Nanobody edits against a viral resolvase/invertase-type recombinase catalytic domain-containing protein

This site posed a problem of mixed chemistry: a binder had to cover aliphatic and aromatic side chains spread over strands, loops and a helix while accommodating the charged groups among them. All structures and outcomes here were computed, and none was confirmed by experiment.

Target sequence: MATKSPTTRSLELLRSRGYTVAVVERSSSFNGVFRRHDLWNIGDLLAIRRDEIMLVQVTSAPNVSSRIKKIKESEYIGAIRESGMLVFVHGWGKKVNGRYECREVDLS

Starting nanobody: QVQLVESGGGLVQAGGSLRLSCAASGSTISNDLVGWYRQAPGKQRELVAAIVDNGVTVYADSVKGRFTLSRDNAKNTVYLQMNSLKPEDTAVYYCNVITKRSYWGQGTQVTVSS

Co-folded model of the target and the binder:
Amino acid sequence: MATKSPTTRSLELLRSRGYTVAVVERSSSFNGVFRRHDLWNIGDLLAIRRDEIMLVQVTSAPNVSSRIKKIKESEYIGAIRESGMLVFVHGWGKKVNGRYECREVDLS
Amino acid sequence: QVQLVESGGGLVQAGGSLRLSCAASGSTISNDLVGWYRQAPGKQRELVAAIVDNGVTVYADSVKGRFTLSRDNAKNTVYLQMNSLKPEDTAVYYCNVITKRSYWGQGTQVTVSS
Repeated sequence: MATKSPTTRSLELLRSRGYTVAVVERSSSFNGVFRRHDLWNIGDLLAIRRDEIMLVQVTSAPNVSSRIKKIKESEYIGAIRESGMLVFVHGWGKKVNGRYECREVDLS
Repeated sequence: QVQLVESGGGLVQAGGSLRLSCAASGSTISNDLVGWYRQAPGKQRELVAAIVDNGVTVYADSVKGRFTLSRDNAKNTVYLQMNSLKPEDTAVYYCNVITKRSYWGQGTQVTVSS
């Protein structure tokens, strides 16, 4: 059985909390060229629930600190916060017992 | 500077349809997150729908299957097609664009009568 990606884990986690979740990390084709990039170099997932809109960067646990730095240095973070969006990093790691856990960091 | 003008609101009977427009000037919005929000009297503003630059859309549960968000980059405009309208959709609808700054339109009133 294939191992779930960190993005799939976060998607399932957020949906279990009642969020509607879309993947916003994208691949595109223009003139036969495929590209990938995160929304504003910040987000993998966009999650909404009632009056909340949340941008989530998903990564592995060892990479959480570098992703926090990337988000704090983004030229877009100020505008994202002004719009009332929440911003989170999800860092997935495997525990000693083999189960996965998510470190959730609020950067809103 | 980006300026946003919403239009297309009005009075409609339940079950009817409206199409809201958010026209941008001053800068192209084709590479930005565009959201439609609504606020009814005495309630908190809520996100209705959002579209990102690659065309991916997210909808609030209350409007899924009834509302469709689309973008016309040639006209620098985002549309919210609202079908099967209900009285609880009555609100002022606002367009929001996030670039390096957050921009809001003035709002357009949608009133759905029983």

Residues are numbered sequentially along each chain, not by an antibody scheme. Every edit was made in the nanobody, and each variant was compared with the parent sequence, the best design up to that point.

1. Ser102Asp changed a CDR3 residue that lay against the target's helical Glu82 and Ser83. The variant ranked lower and was discarded. It had no reliable pose, but a carboxylate so near Glu82 would plausibly be repelled.

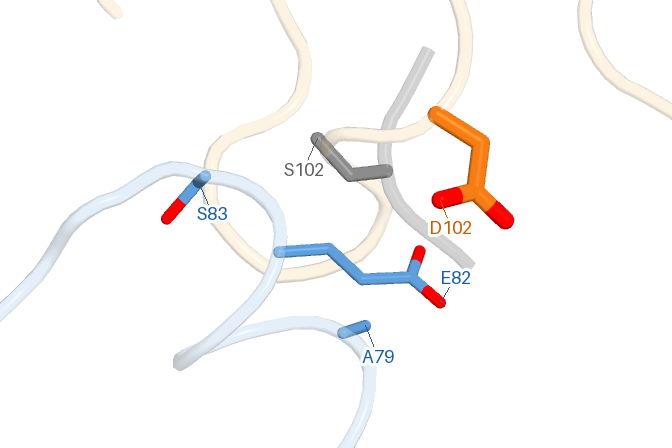
Ser102Asp overlaid on the parent's pose near Ala79, Glu82 and Ser83, with the old side chain gray, the new one orange and target residues blue. Here and below, any dashes link polar atoms that lie close in one sampled model; the discussion ignores those that don't recur across predictions.

2. Val58Trp and Lys100His were combined. In CDR2, Val58 had touched target Ala22, Leu46 and Ile48; in CDR3, Lys100 had rested on target Tyr76 and salt-bridged Glu75. The pair was predicted to destabilize the complex, and no dependable pose emerged. Crowding by the indole or loss of the positive charge could have been responsible.

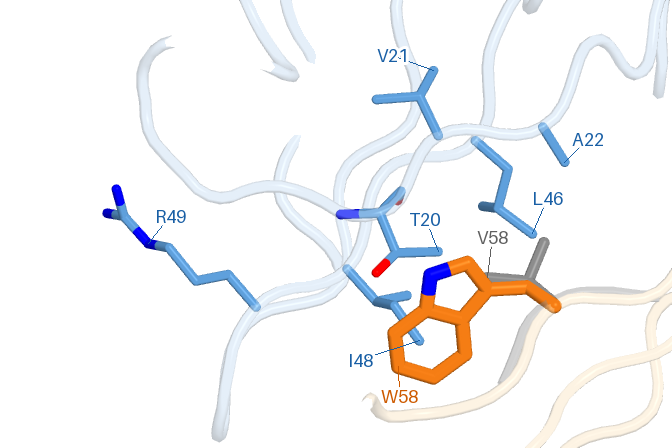
Val58Trp overlaid on the parent's pose near Ala22, Leu46 and Ile48.

3. Arg101Trp replaced a CDR3 residue that only grazed target Ala79. Predicted affinity was essentially unchanged, so the parent stayed. Tryptophan made the same marginal contact, suggesting that this side chain contributed little.

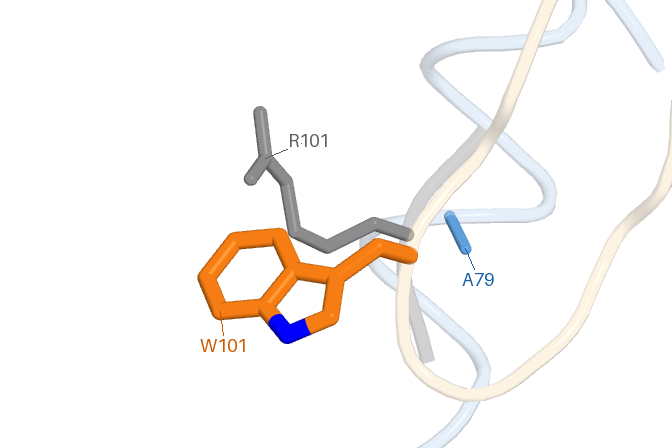
Arg101Trp beside Ala79.

4. Asp53Trp altered CDR2's salt-bridge partner for target Arg26, while Ile98Met altered a CDR3 residue nestled among target Trp40, Ala79, Ile80, Ser83 and Met85. Together they were expected to reduce affinity. The pose was uncertain, and this variant alone could not separate the edits.

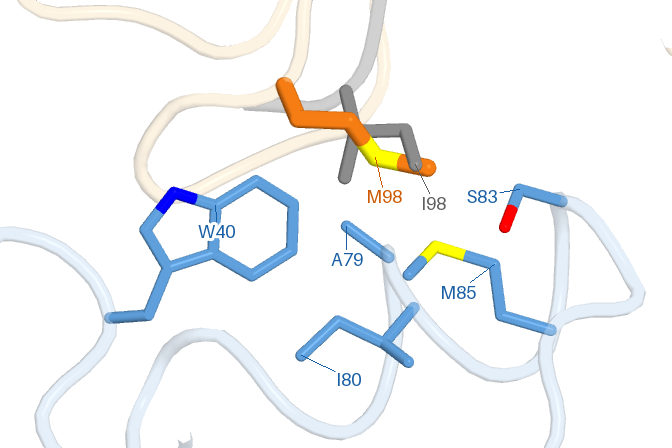
Ile98Met among Trp40, Ala79, Ile80, Ser83 and Met85.

5. Val58Ser and Lys100Val revisited the residues facing the target's Ala22, Leu46 and Ile48 patch and its Glu75 and Tyr76. This variant ranked lower, with no trustworthy pose. Serine offered less nonpolar surface and valine could not form a salt bridge, so either might have been costly.

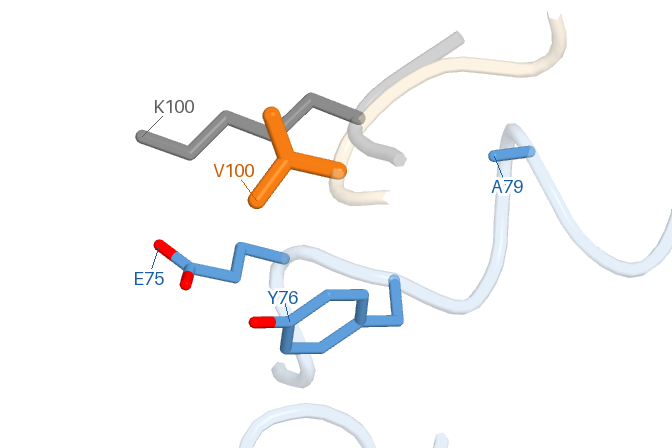
Lys100Val near Glu75, Tyr76 and Ala79.

6. Asp53Trp was tried alone, again at the salt bridge to target Arg26. It ranked level with the parent and was not kept. The indole lay against target Val24 and Arg26, perhaps compensating for the ion pair, while binder Ser102 lost touch with Glu82. This implicated Ile98Met, alone or in combination, in variant 4.

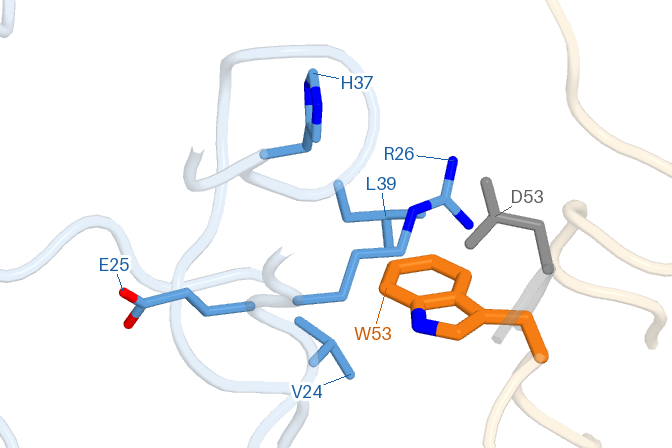
Asp53Trp beside Val24 and Arg26.

7. Asp53Glu lengthened the acid paired with target Arg26. The predicted stability of the complex hardly moved, and the parent was retained. Glutamate preserved the bridge and added packing against Arg26, although binder Ile98 slipped away from Met85.

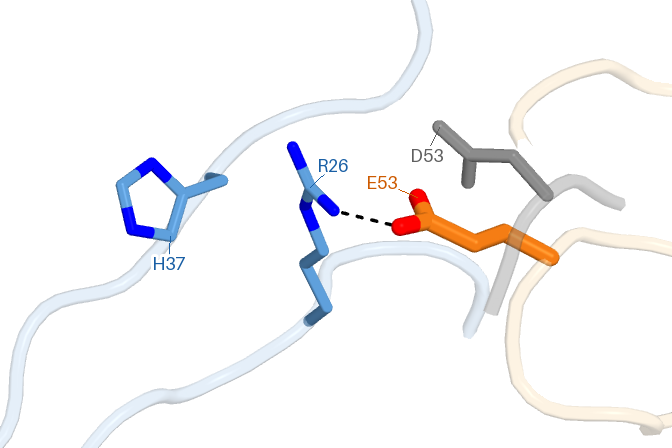
Asp53Glu near Arg26 and His37.

8. Asp53Tyr put a phenol in place of the same Arg26-bound acid. Again no real change in affinity was expected, and aspartate stayed. Tyrosine hydrogen-bonded to the target backbone at Glu25 and Arg26 and contacted Arg26 and Trp40. Elsewhere, binder Ser102 gained a hydrogen bond to Ser83, and Ile98 left Met85. Position 53 apparently had several comparable ways to engage the target.

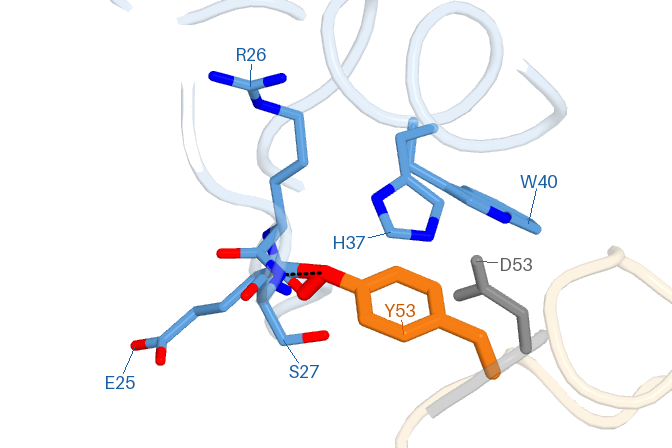
Asp53Tyr near Glu25, Arg26 and Trp40.

9. Thr99Arg and Lys100Trp changed adjacent CDR3 residues. Thr99 had only brushed target Tyr76 and Ala79, whereas Lys100 held the bridge to Glu75. Lower affinity was predicted, and the variant could not be placed with confidence. Shifting the positive charge along the loop may have failed to replace the bridge, though the added bulk was another possible cause.

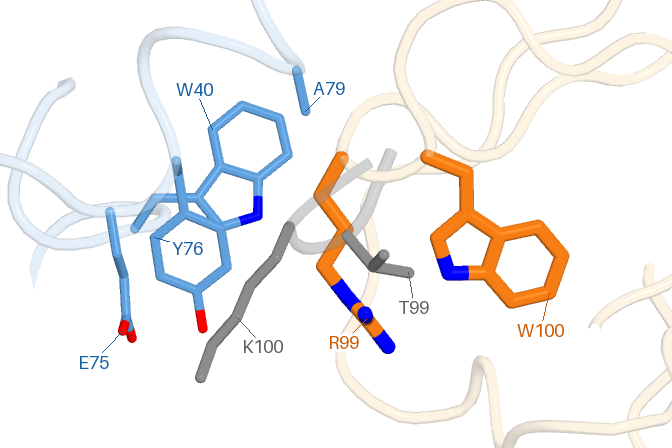
Lys100Trp and Thr99Arg overlaid on the parent's pose near Glu75, Tyr76 and Ala79.

10. Val58Asp and Ile98Met edited two nonpolar contacts, one with target Ala22, Leu46 and Ile48, the other with Trp40 and the neighboring helix. The combination was predicted to destabilize the complex and gave no settled pose. Burying a carboxylate is generally costly, but methionine was already suspect, so neither edit could be singled out.

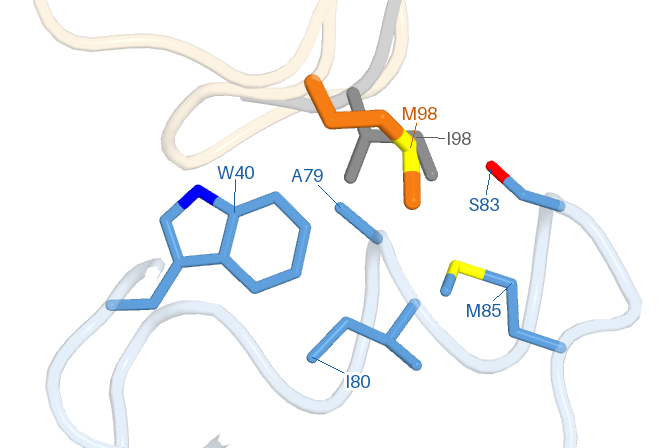
Ile98Met, from the variant with Val58Asp, near Trp40, Ile80 and Met85.

11. Thr28Ile changed a CDR1 residue with no persistent target contact. It was expected to enhance affinity and entered the parent sequence. Isoleucine made no steady contact either, but binder Asn31 gained hydrogen bonds to target Trp40 and Tyr76, and framework Leu47 formed a backbone hydrogen bond with target Arg50. Binder Ile98 lost contact with Ile80 and Met85, and Ser102 with Glu82. The benefit was probably indirect, perhaps through the shape of CDR1.

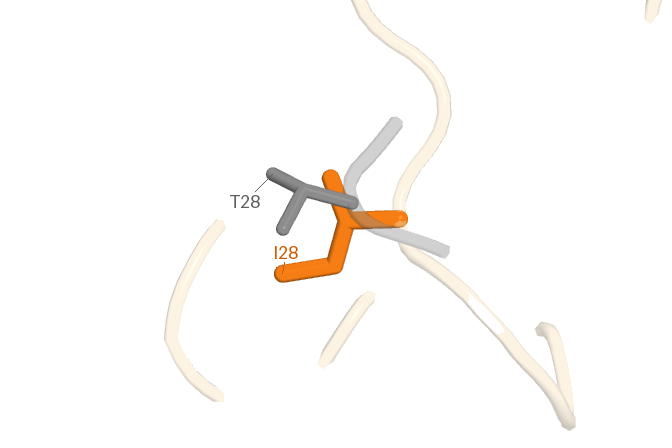
Thr28Ile, with no target residue close enough to be drawn.

12. Val58His replaced a valine that now sat against target Thr20, Leu46 and Ile48. The variant ranked far lower and was dropped. No reliable pose was obtained, but this lone edit suggested that a larger, polar ring fitted the mostly aliphatic patch poorly.

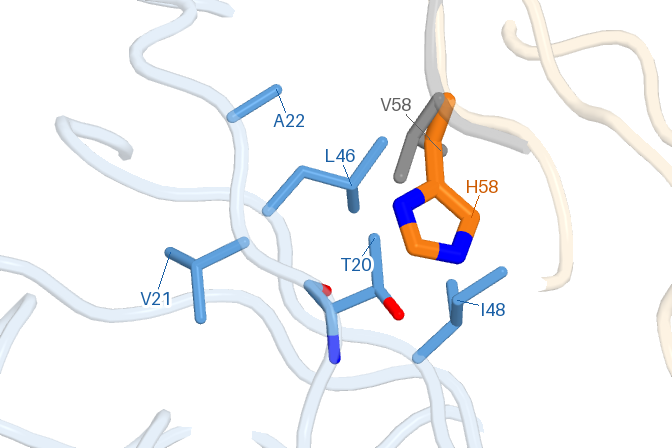
Val58His overlaid on the parent's pose near Thr20, Leu46 and Ile48.

13. Val58Ile and Ser102Val were made together, at that same target patch and at the contact with target Ser83. The pair was predicted to stabilize the complex greatly, and both edits were carried forward. Ile58 kept valine's partners and also reached Val21 and Ala22, while Val102 covered Ala79, Glu82 and Ser83. Binder Asn31 engaged Trp40 more closely and framework Tyr37 met target Ile53, although the Arg50 bond and some CDR2 contacts with Val24 disappeared. Modest additions of nonpolar surface probably improved the fit, but neither edit was tested alone.

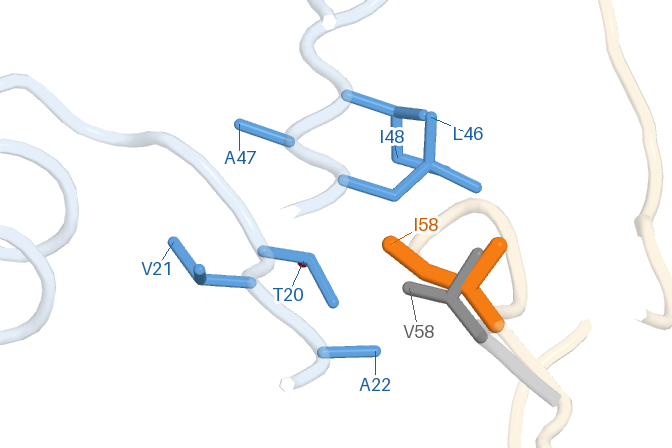
Val58Ile against Thr20, Val21, Ala22, Leu46 and Ile48.

14. Leu33Phe enlarged a CDR1 residue resting on target Trp40 and Leu46. Its rank matched the parent's, so leucine remained. The ring also reached Met85, and framework Gln44 met target Asp51, but binder Asn31 lost its hold on Trp40. Gains and losses may have cancelled.

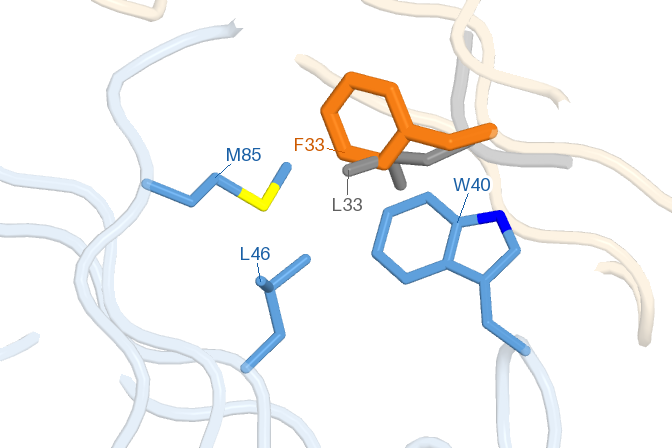
Leu33Phe among Trp40, Leu46 and Met85.

15. Asp32Ser removed a CDR1 charge at the fringe of target Leu39 and Trp40. Expected affinity stayed about the same, and the edit was not adopted. Serine was equally peripheral. The contacts with target Arg50 and Val24 returned, possibly offsetting looser packing of binder Asn31 against Trp40 and Tyr76.

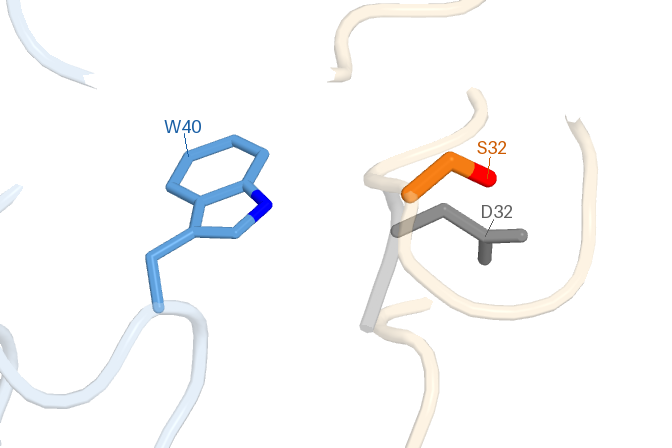
Asp32Ser beside Trp40.

16. Ile98Leu moved the branch point of a residue that contacted target Trp40, Ala79 and Ser83 and hydrogen-bonded to Trp40 through its own backbone. A reduction in affinity was predicted, so isoleucine stayed. Leucine additionally reached Ile80 and Met85 but lacked the hydrogen bond. Beta branching may have held the backbone in a useful position, which would also fit the methionine variants.

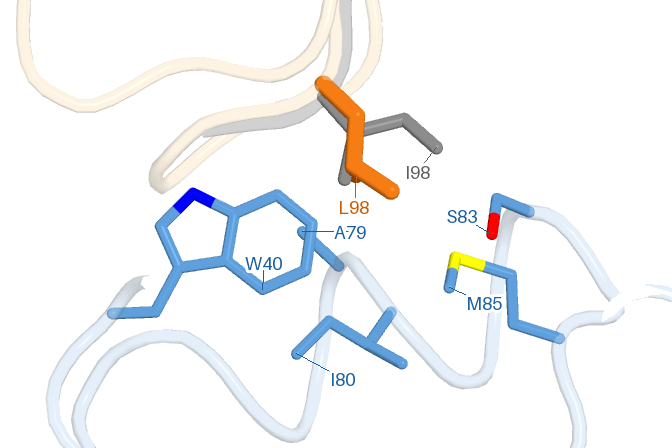
Ile98Leu among Trp40, Ala79, Ile80, Ser83 and Met85.

17. Val52Thr exchanged a methyl group for a hydroxyl in CDR2, where valine touched target Val24 and Leu39. The variant ranked higher and became the parent sequence. Threonine touched the same residues with no new hydrogen bond to the target, so the contacts did not explain the gain.

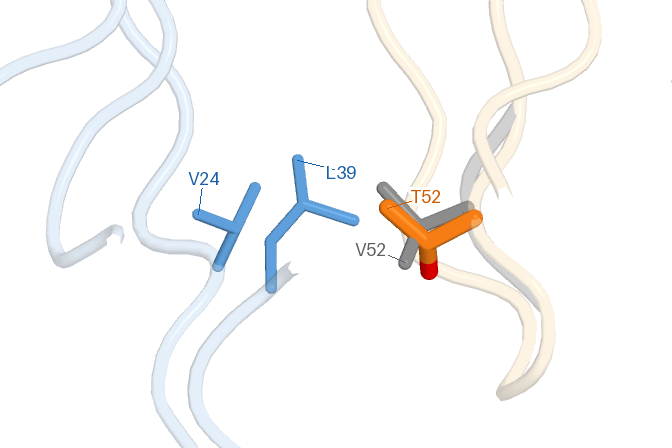
Val52Thr beside Val24 and Leu39.

The best design carried Thr28Ile, Val52Thr, Val58Ile and Ser102Val. It ranked far higher than the starting nanobody and had a confidently predicted interface.

Final nanobody: QVQLVESGGGLVQAGGSLRLSCAASGSIISNDLVGWYRQAPGKQRELVAAITDNGVTIYADSVKGRFTLSRDNAKNTVYLQMNSLKPEDTAVYYCNVITKRVYWGQGTQVTVSS

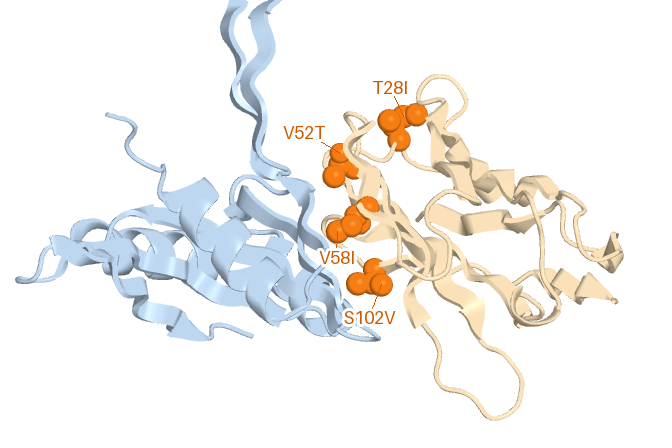
The final complex, with the target pale blue, the binder pale orange and side chains that differ from the start as orange spheres.

For this target, the predictions favored compact, beta-branched side chains at the main packing sites: binder Ile58 on the patch around Ala22, Leu46 and Ile48, Ile98 between Trp40 and the helix, Val102 on that helix, and Thr52 against Val24 and Leu39. Support for Ile58 and Val102 came only as a pair. Binder Asn31 and Leu33 also engaged Trp40, while framework Tyr37, Leu47 and Asp61 extended the interface to target Ile53, Ile48 and Thr20. Isoleucine was preferred to threonine at binder position 28 despite making no steady contact.

The predictions also favored keeping Lys100 opposite target Glu75, although it was never edited alone. Binder positions 32, 33, 53 and 101 tolerated the replacements tried without benefiting. The choices to avoid were aspartate at 102, leucine and probably methionine at 98, and above all histidine at 58, where tryptophan, serine and aspartate also appeared only in lower-ranked pairs.